Side-chain swaps in a minibinder for a ribonuclease P protein

The target was the ribonuclease P protein component from Candidatus Moranbacteria.

Target sequence: MLPRKNRLLLLKDFEEIRRAGYFFSSGYIALKTKKNTGQASRFGFSIGIKFSSKAVERNRLKRQLREIIRKNINKIKTGQDTVIFVNKTKEKEFSSEKLETDLFSALKKARLIISIK

Starting binder sequence: SKKLIKKYQKKYDEYKKEAEKYKKKAKKEYKKALKNGEPADEDEYEDVVNFYGFGLLEFLKELIKLLKKGASKKELKKLYDEYDYEYDEDDQ

Predicted starting complex, target first:
Amino acid sequence: MLPRKNRLLLLKDFEEIRRAGYFFSSGYIALKTKKNTGQASRFGFSIGIKFSSKAVERNRLKRQLREIIRKNINKIKTGQDTVIFVNKTKEKEFSSEKLETDLFSALKKARLIISIK
Amino acid sequence: SKKLIKKYQKKYDEYKKEAEKYKKKAKKEYKKALKNGEPADEDEYEDVVNFYGFGLLEFLKELIKLLKKGASKKELKKLYDEYDYEYDEDDQ
Repeated sequence: MLPRKNRLLLLKDFEEIRRAGYFFSSGYIALKTKKNTGQASRFGFSIGIKFSSKAVERNRLKRQLREIIRKNINKIKTGQDTVIFVNKTKEKEFSSEKLETDLFSALKKARLIISIK
Repeated sequence: SKKLIKKYQKKYDEYKKEAEKYKKKAKKEYKKALKNGEPADEDEYEDVVNFYGFGLLEFLKELIKLLKKGASKKELKKLYDEYDYEYDEDDQ
């Protein structure tokens, strides 16, 4: 589970990122991201019934994505608020490996991956 | 409570209108890319439309429904939790 400092929690913060965030996408994963005024990067999820009418499927996907972020938080730049979305697909279940690949590809496009060197 | 319903209905309508605008812009950008001989991904245009409306619009729709029914604070907090939002008394 993500630490509270790394979670987007307030509806108003999701609304602001939707309004003013920058969009990036790769494979199954899309995101909007925006600089914040704090130091920690925060992540939220916008995965609704258009992805799946089944709460168990939506929650499984969110859990997978949270775990990927938690394990790799040190590789992601600080100071950004990011809302993670799912691109249109018939797939309802995903390997964690594919999700990690797609999420990090989108984060790299957004220049949110800490550069080695 | 009637003020709250009106507030969130206005937000829902605004966000839905923005989603339709974004869909039109994405379609225009796709067509422009094709015309210029640039790589263009049809699915990306459609994904953007689904993405922009996902979750937040659904939440607002359900929130409005609950408010109209006179739902309890406990029921409202359950809806917020389902969407991973923290219940904030300032939203009320």

Every structure here was predicted, and every verdict on binding was computed from those structures rather than measured.

The first mutant combined F51L and F59H, and was predicted to bind the target far worse than the starting design. Binder F51, in helix 2, had rested against target F23, K32 and F85, while binder F59, in helix 3, had touched target L11. The mutant could not be placed reliably on the target. Both swaps altered a hydrophobic contact, so either might have been responsible, and the starting design remained the running best.

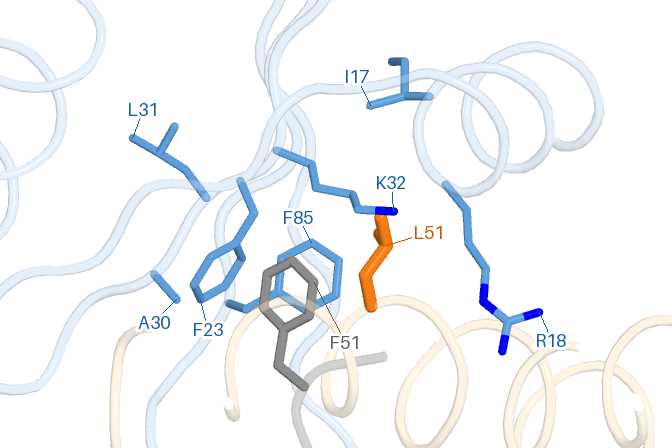
F51L laid onto the earlier pose near target F23, K32 and F85, with the old side chain gray, the new one orange and target residues blue. These views use one predicted model apiece and draw its polar contacts as dashes; some don't hold up in repeat predictions, and the text doesn't count them.

For Y15L with E46D, the short version was likely worse binding. Binder Y15, in helix 1, had hydrogen-bonded to target E15 and leaned on target R18. Binder E46, in helix 2, had formed a salt bridge with target K88. No dependable pose emerged, but leucine has no hydroxyl to offer and aspartate has less reach than glutamate, so both polar links may have suffered.

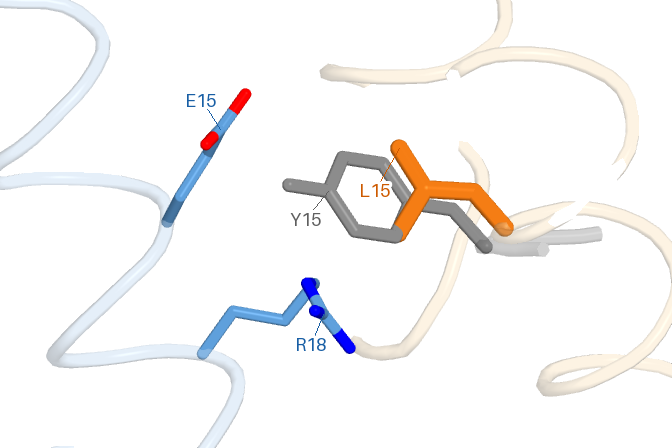
Y15L beside target E15 and R18.

Our calculations indicated that D47N with F59Y strongly disfavored complex formation. Binder D47, in helix 2, had sat against target N87 and K88 and hydrogen-bonded to the latter's backbone. The swaps removed its charge and added a hydroxyl to the binder ring beside target L11. Without a credible pose the cause stayed open, although position 59 had now changed in both large setbacks.

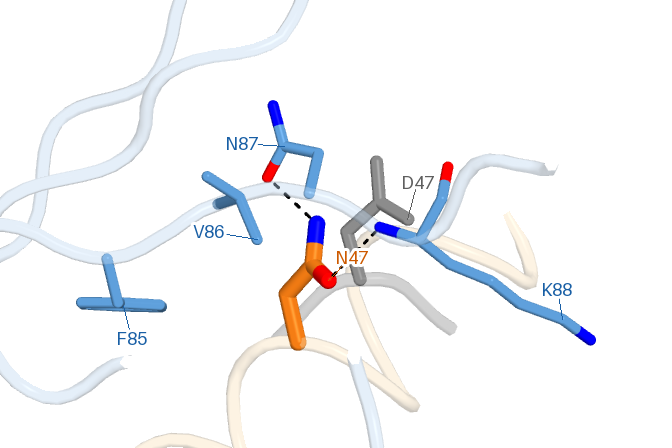
D47N beside target N87 and K88.

With E58P and D88F, predicted affinity diminished versus the running best. Binder E58, in helix 3, had lain against target G48 and I49 and hydrogen-bonded to the backbone of target I49 and K50. Proline kept no lasting contact there, while binder F88, in the tail, touched target L10 just as the aspartate had. The binder shifted and lost its salt bridge to target K88, so the extra hydrophobic surface apparently did not make up for the lost bonds.

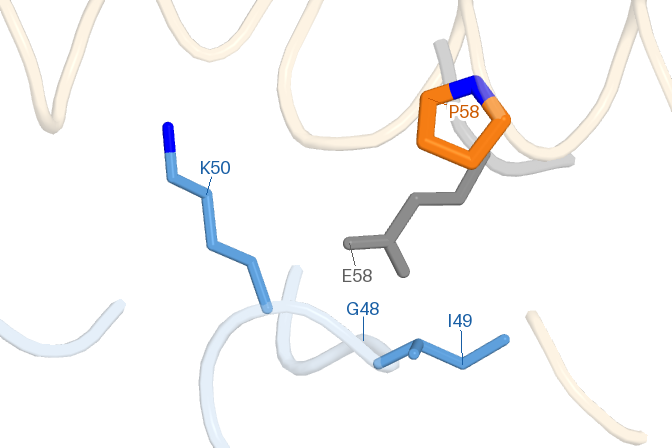
E58P beside target G48, I49 and K50.

Y22I and F51A gave a binder predicted to bind the target about as well as before. Binder position 22, in helix 1, made no persistent contact with either side chain. Binder A51 kept only the contact with target F23, but binder F54 moved in against target F85, perhaps compensating. A large ring at 51 thus appeared dispensable, which turned suspicion for the first mutant toward F59H. Neither swap was kept.

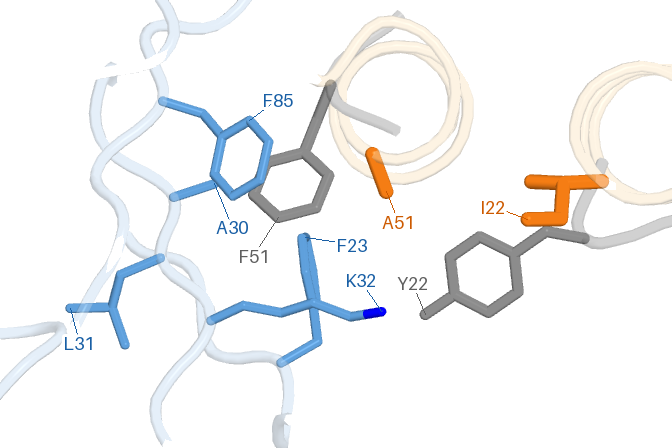
F51A and Y22I, with target F23, K32 and F85.

E44D with E86L came down to likely worse binding. Binder E44, in helix 2, had had no regular partner on the target. Binder E86, in the tail, had made a salt bridge with target R4 and a backbone-to-backbone hydrogen bond with target L9. The mutant's placement was uncertain, but leucine cannot pair with arginine, making the lost charge the more plausible cause.

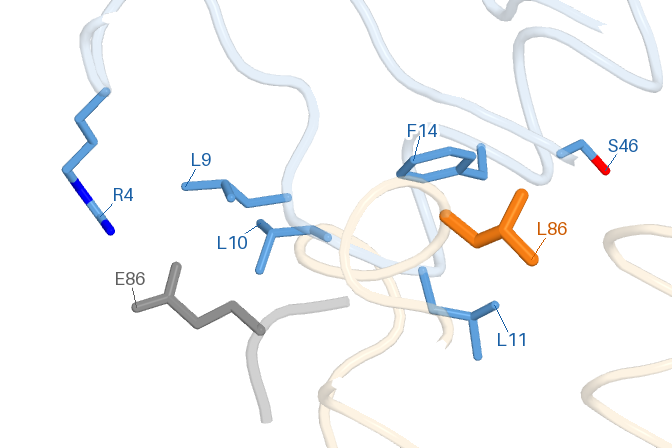
E86L superimposed on the earlier pose, near target R4 and L9.

The calculations found F54A with E82V roughly neutral toward complex formation. Binder F54, in the loop after helix 2, had touched target K50, whereas the alanine made a backbone hydrogen bond to target S46. Binder E82, in helix 4, had formed a salt bridge with target R58 and a backbone hydrogen bond to target K62, and valine only grazed them. Neither original side chain seemed essential, though gains and losses may have cancelled. The running best was unchanged.

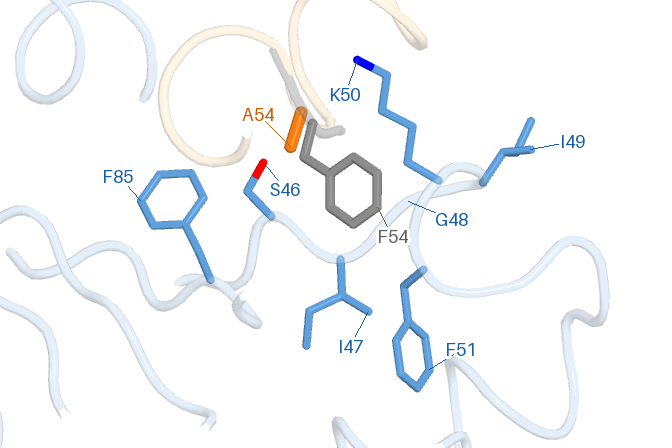
F54A near target S46 and K50.

Under E58A and F59S, modelled affinity fell far below the running best, and no trustworthy pose was found. Alanine lacked the carboxylate with which binder E58 had reached the backbone of target I49 and K50. Serine offered little to cover target L11. Histidine, tyrosine and serine at binder position 59 had all accompanied large losses, suggesting a preference for a nonpolar ring, although none was tested alone.

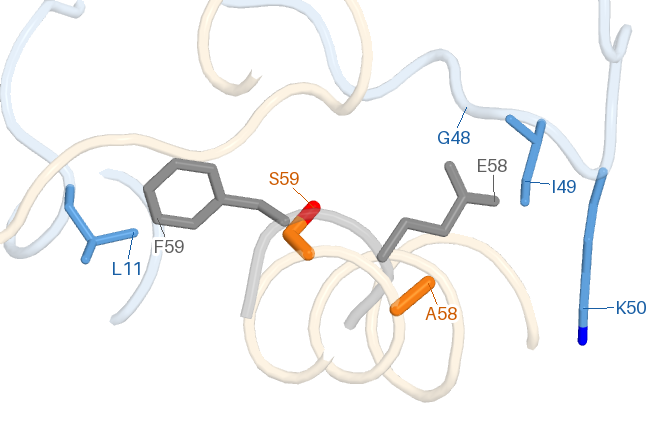
E58A and F59S overlaid on the earlier pose, with target L11, G48, I49 and K50.

E44Y and D47F made the binder bind the target better in the prediction. Both lay in helix 2. Binder Y44 reached target F23, where the glutamate had found no partner. Binder F47 exchanged the aspartate's contacts with target N87 and K88 for target F23, A30 and F85. Covering this hydrophobic patch on the target's strands probably outweighed the loss of the salt bridge from binder E46 to target K88. The mutant became the running best, carrying both swaps forward.

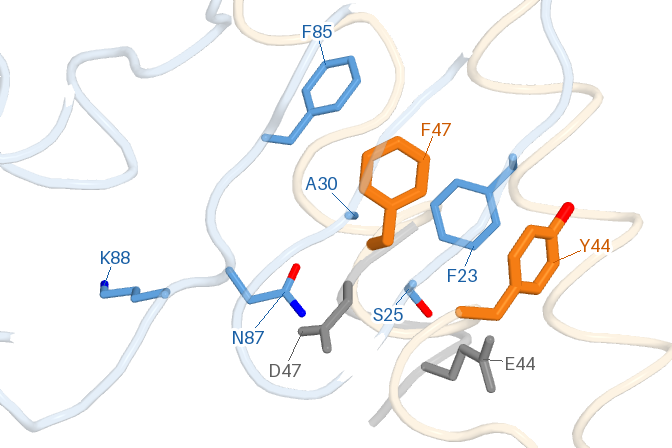
D47F and E44Y with target F23, A30 and F85.

The verdict on K11R with E18K was likely much worse binding. Both swaps were in helix 1, where binder K11 had paired with target E15 and binder E18 had just brushed target R19. The model could not settle on a pose. Arginine preserved the charge at 11, but lysine at 18 put a positive charge near a target arginine, so repulsion was a reasonable guess.

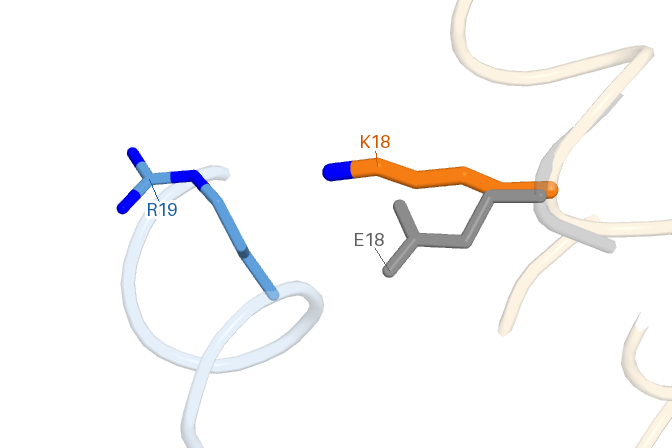
E18K placed on the earlier pose beside target R19.

Our calculations indicated that F51N with G53D favored complex formation. In the running best, binder F51 had come to rest on target K88, and the smaller asparagine instead touched target F85. In the following loop, binder D53 made a salt bridge with target K50, where glycine had made no stable contact. Binder F47 also gained target K32 while losing target A30. The new charge pair and the repacking could each have helped, and both swaps entered the running best.

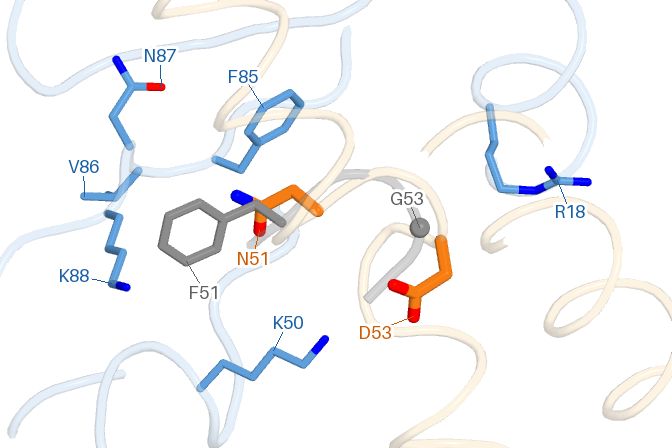
F51N and G53D with target K50, F85 and K88.

Y83K with Y85H left predicted affinity greatly diminished. Binder Y83, in helix 4, had only skimmed target F45 and K62, and lysine made no sustained contact. In the tail, binder H85 still touched target L11 and F14, as the tyrosine had, and added a hydrogen bond to the backbone of target L9. These local contacts hardly explained so large a drop. Elsewhere, however, binder D53 and E82 lost their salt bridges, and the added lysine may have suited this basic surface poorly.

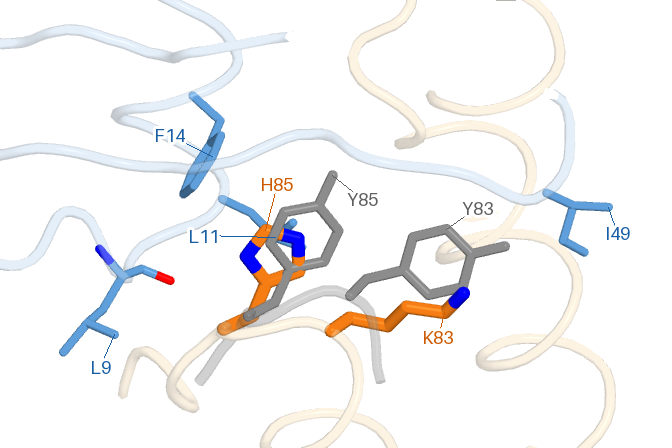
Y85H and Y83K with target L9, L11 and F14.

K11L and F47D yielded a binder expected to bind the target far worse. Leucine at binder position 11 gave up the salt bridge to target E15 and scarcely reached that residue. Binder D47 left target F23, K32 and F85 and hydrogen-bonded to target N87 instead. Binder V48 picked up target F23, but this was probably a poor substitute for a ring spanning the hydrophobic patch.

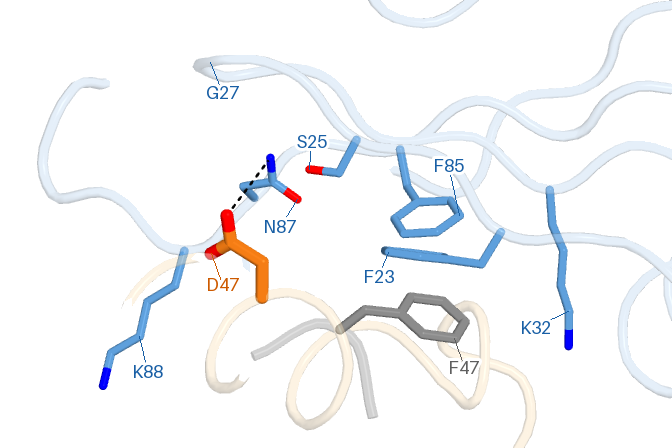
F47D with target F23, K32, F85 and N87.

For F54P with L56D, the short answer was likely better binding. Both lay in the loop between helices 2 and 3. Binder F54 had by then been nestled among target I17, R18, K32, V83 and F85. Proline instead touched target R19 and made a backbone hydrogen bond to target R18. Binder D56 traded leucine's contact with acidic target E15 for a salt bridge to target R18.

Binder E18 switched its salt bridge from target R18 to R19, and binder K11 lost its own to target E15. Better charge matching and a stiffer loop may both have contributed. This mutant became the running best.

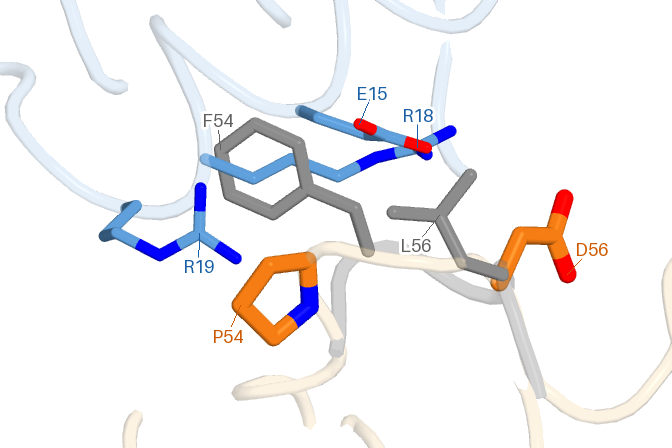
F54P and L56D with target E15, R18 and R19, the old binder laid onto the new pose.

By our calculations, F47D with P54F strongly disfavored the complex. The binder shifted, and its D47 found a salt bridge to target R18 and a hydrogen bond to target S46, keeping only target F85 from the ring's former partners. The restored binder F54 made no consistent contact, forfeiting proline's hold on target R18 and R19. New polar bonds apparently could not replace the lost packing.

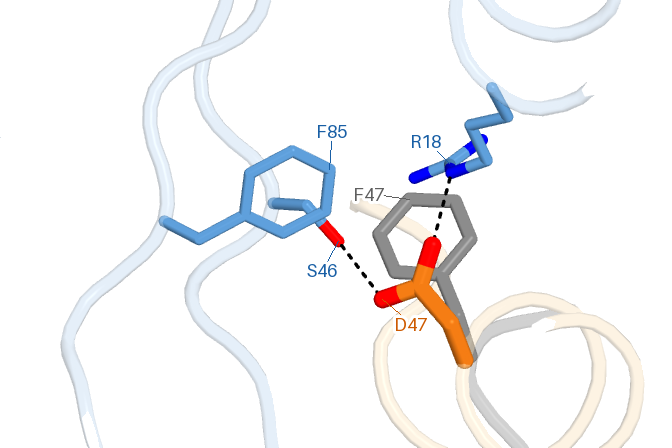
F47D with target R18, S46 and F85, the old binder overlaid on the new pose.

With Y15L and P54E, computed affinity dropped sharply from the running best. Binder L15 lost the hydrogen bond to target E15 and touched target R18 instead. Binder E54 left the target's arginines and hydrogen-bonded to the backbone of target I49 and K50. The pose moved, and binder Y85 lost a hydrogen bond to target R18. Salt bridges regained by binder K11 and E82 did not rescue the prediction.

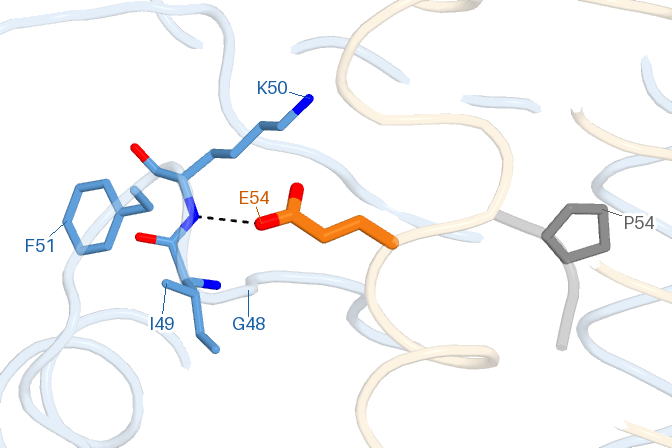
P54E with target G48, I49 and K50, the old binder superimposed on the new pose.

Y15P and D84E were predicted to make the binder bind the target far worse. Binder P15 had no lasting contact with target E15, and proline may also have distorted helix 1. In the tail, binder D84 had bridged both target K62 and R66, whereas the longer glutamate held only R66. The binder changed position, and the loss could not be assigned to either swap alone.

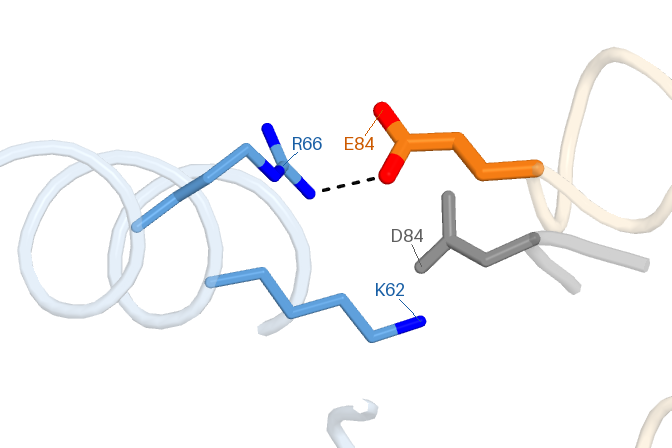
D84E beside target K62 and R66.

In brief, Y44H with F47L meant likely much worse binding. Binder H44 still touched target F23. Binder L47 kept target A30 and reached target N87, but lost target F23, K32 and F85. The pose shifted, and binder Y15 lost its hydrogen bond to target E15. This suggested that hydrophobicity alone was not enough at 47 and that the broad, flat ring mattered, though the histidine may have shared the blame.

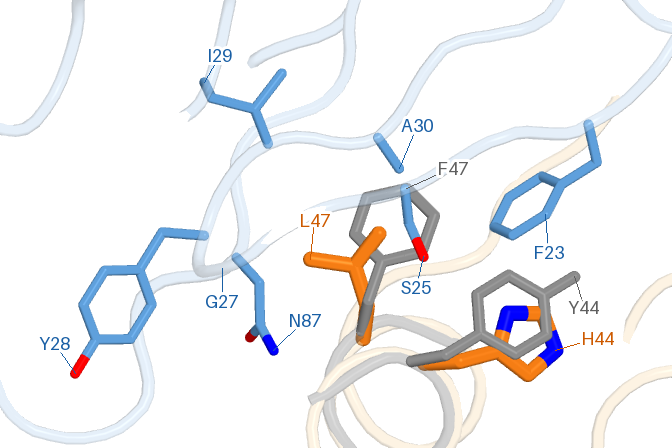
F47L and Y44H with target F23, A30 and N87, the old binder laid onto the new pose.

The calculations showed Y15L with F47D strongly disfavoring complex formation, and produced no reliable pose. The swaps removed both the binder hydroxyl that had bonded to target E15 and the binder ring that had covered target F23, A30, K32 and F85. The result agreed with the earlier mutants containing either swap.

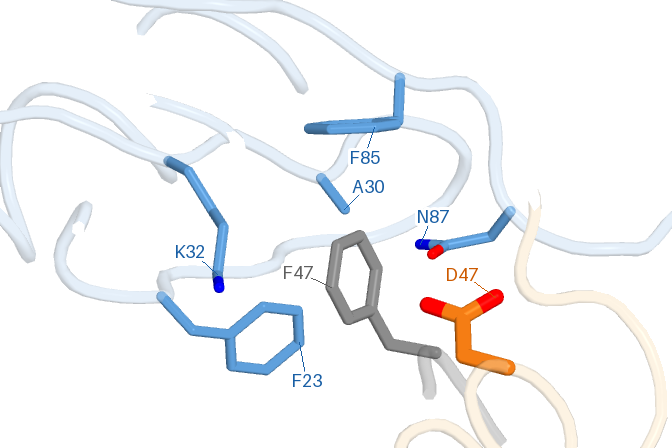
F47D set onto the earlier pose, with target F23, A30, K32 and F85.

The best design overall therefore carried E44Y, D47F, F51N, G53D, F54P and L56D. It had a confidently modelled interface and was predicted to bind far better than the starting design.

Final binder sequence: SKKLIKKYQKKYDEYKKEAEKYKKKAKKEYKKALKNGEPADEDYYEFVVNNYDPGDLEFLKELIKLLKKGASKKELKKLYDEYDYEYDEDDQ

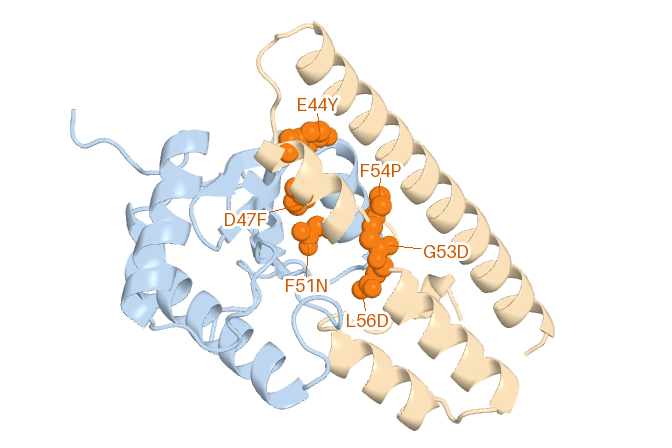
The final complex, with the target pale blue, the binder pale orange and side chains that differ from the start as orange spheres.

Taken together, the predictions favored aromatic cover for the target's hydrophobic patches, although every swap was tested in a pair and so individual roles remained inferences. The clearest case was binder F47 on target F23, A30, K32 and F85, with binder Y44 alongside. Binder F59 and Y85 covered the patch around target L11, and binder Y15 supplied a hydrogen bond to target E15. Position 51 did not need a ring, and proline suited the loop at 54 alongside D56.

Around these residues, the predictions favored acidic side chains facing the target's basic ones: binder E18 at target R19, D56 at target R18, D84 at target K62 and R66, and E86 at target R4. Binder E58 held the backbone of target I49, while the bridge from binder D53 to target K50 was no longer seen in the final model. The changes to avoid were aspartate or leucine at binder position 47, polar replacements at 59, loss of the tyrosine at 15, proline at helical positions 15 and 58, and new lysines near the target's positive charges.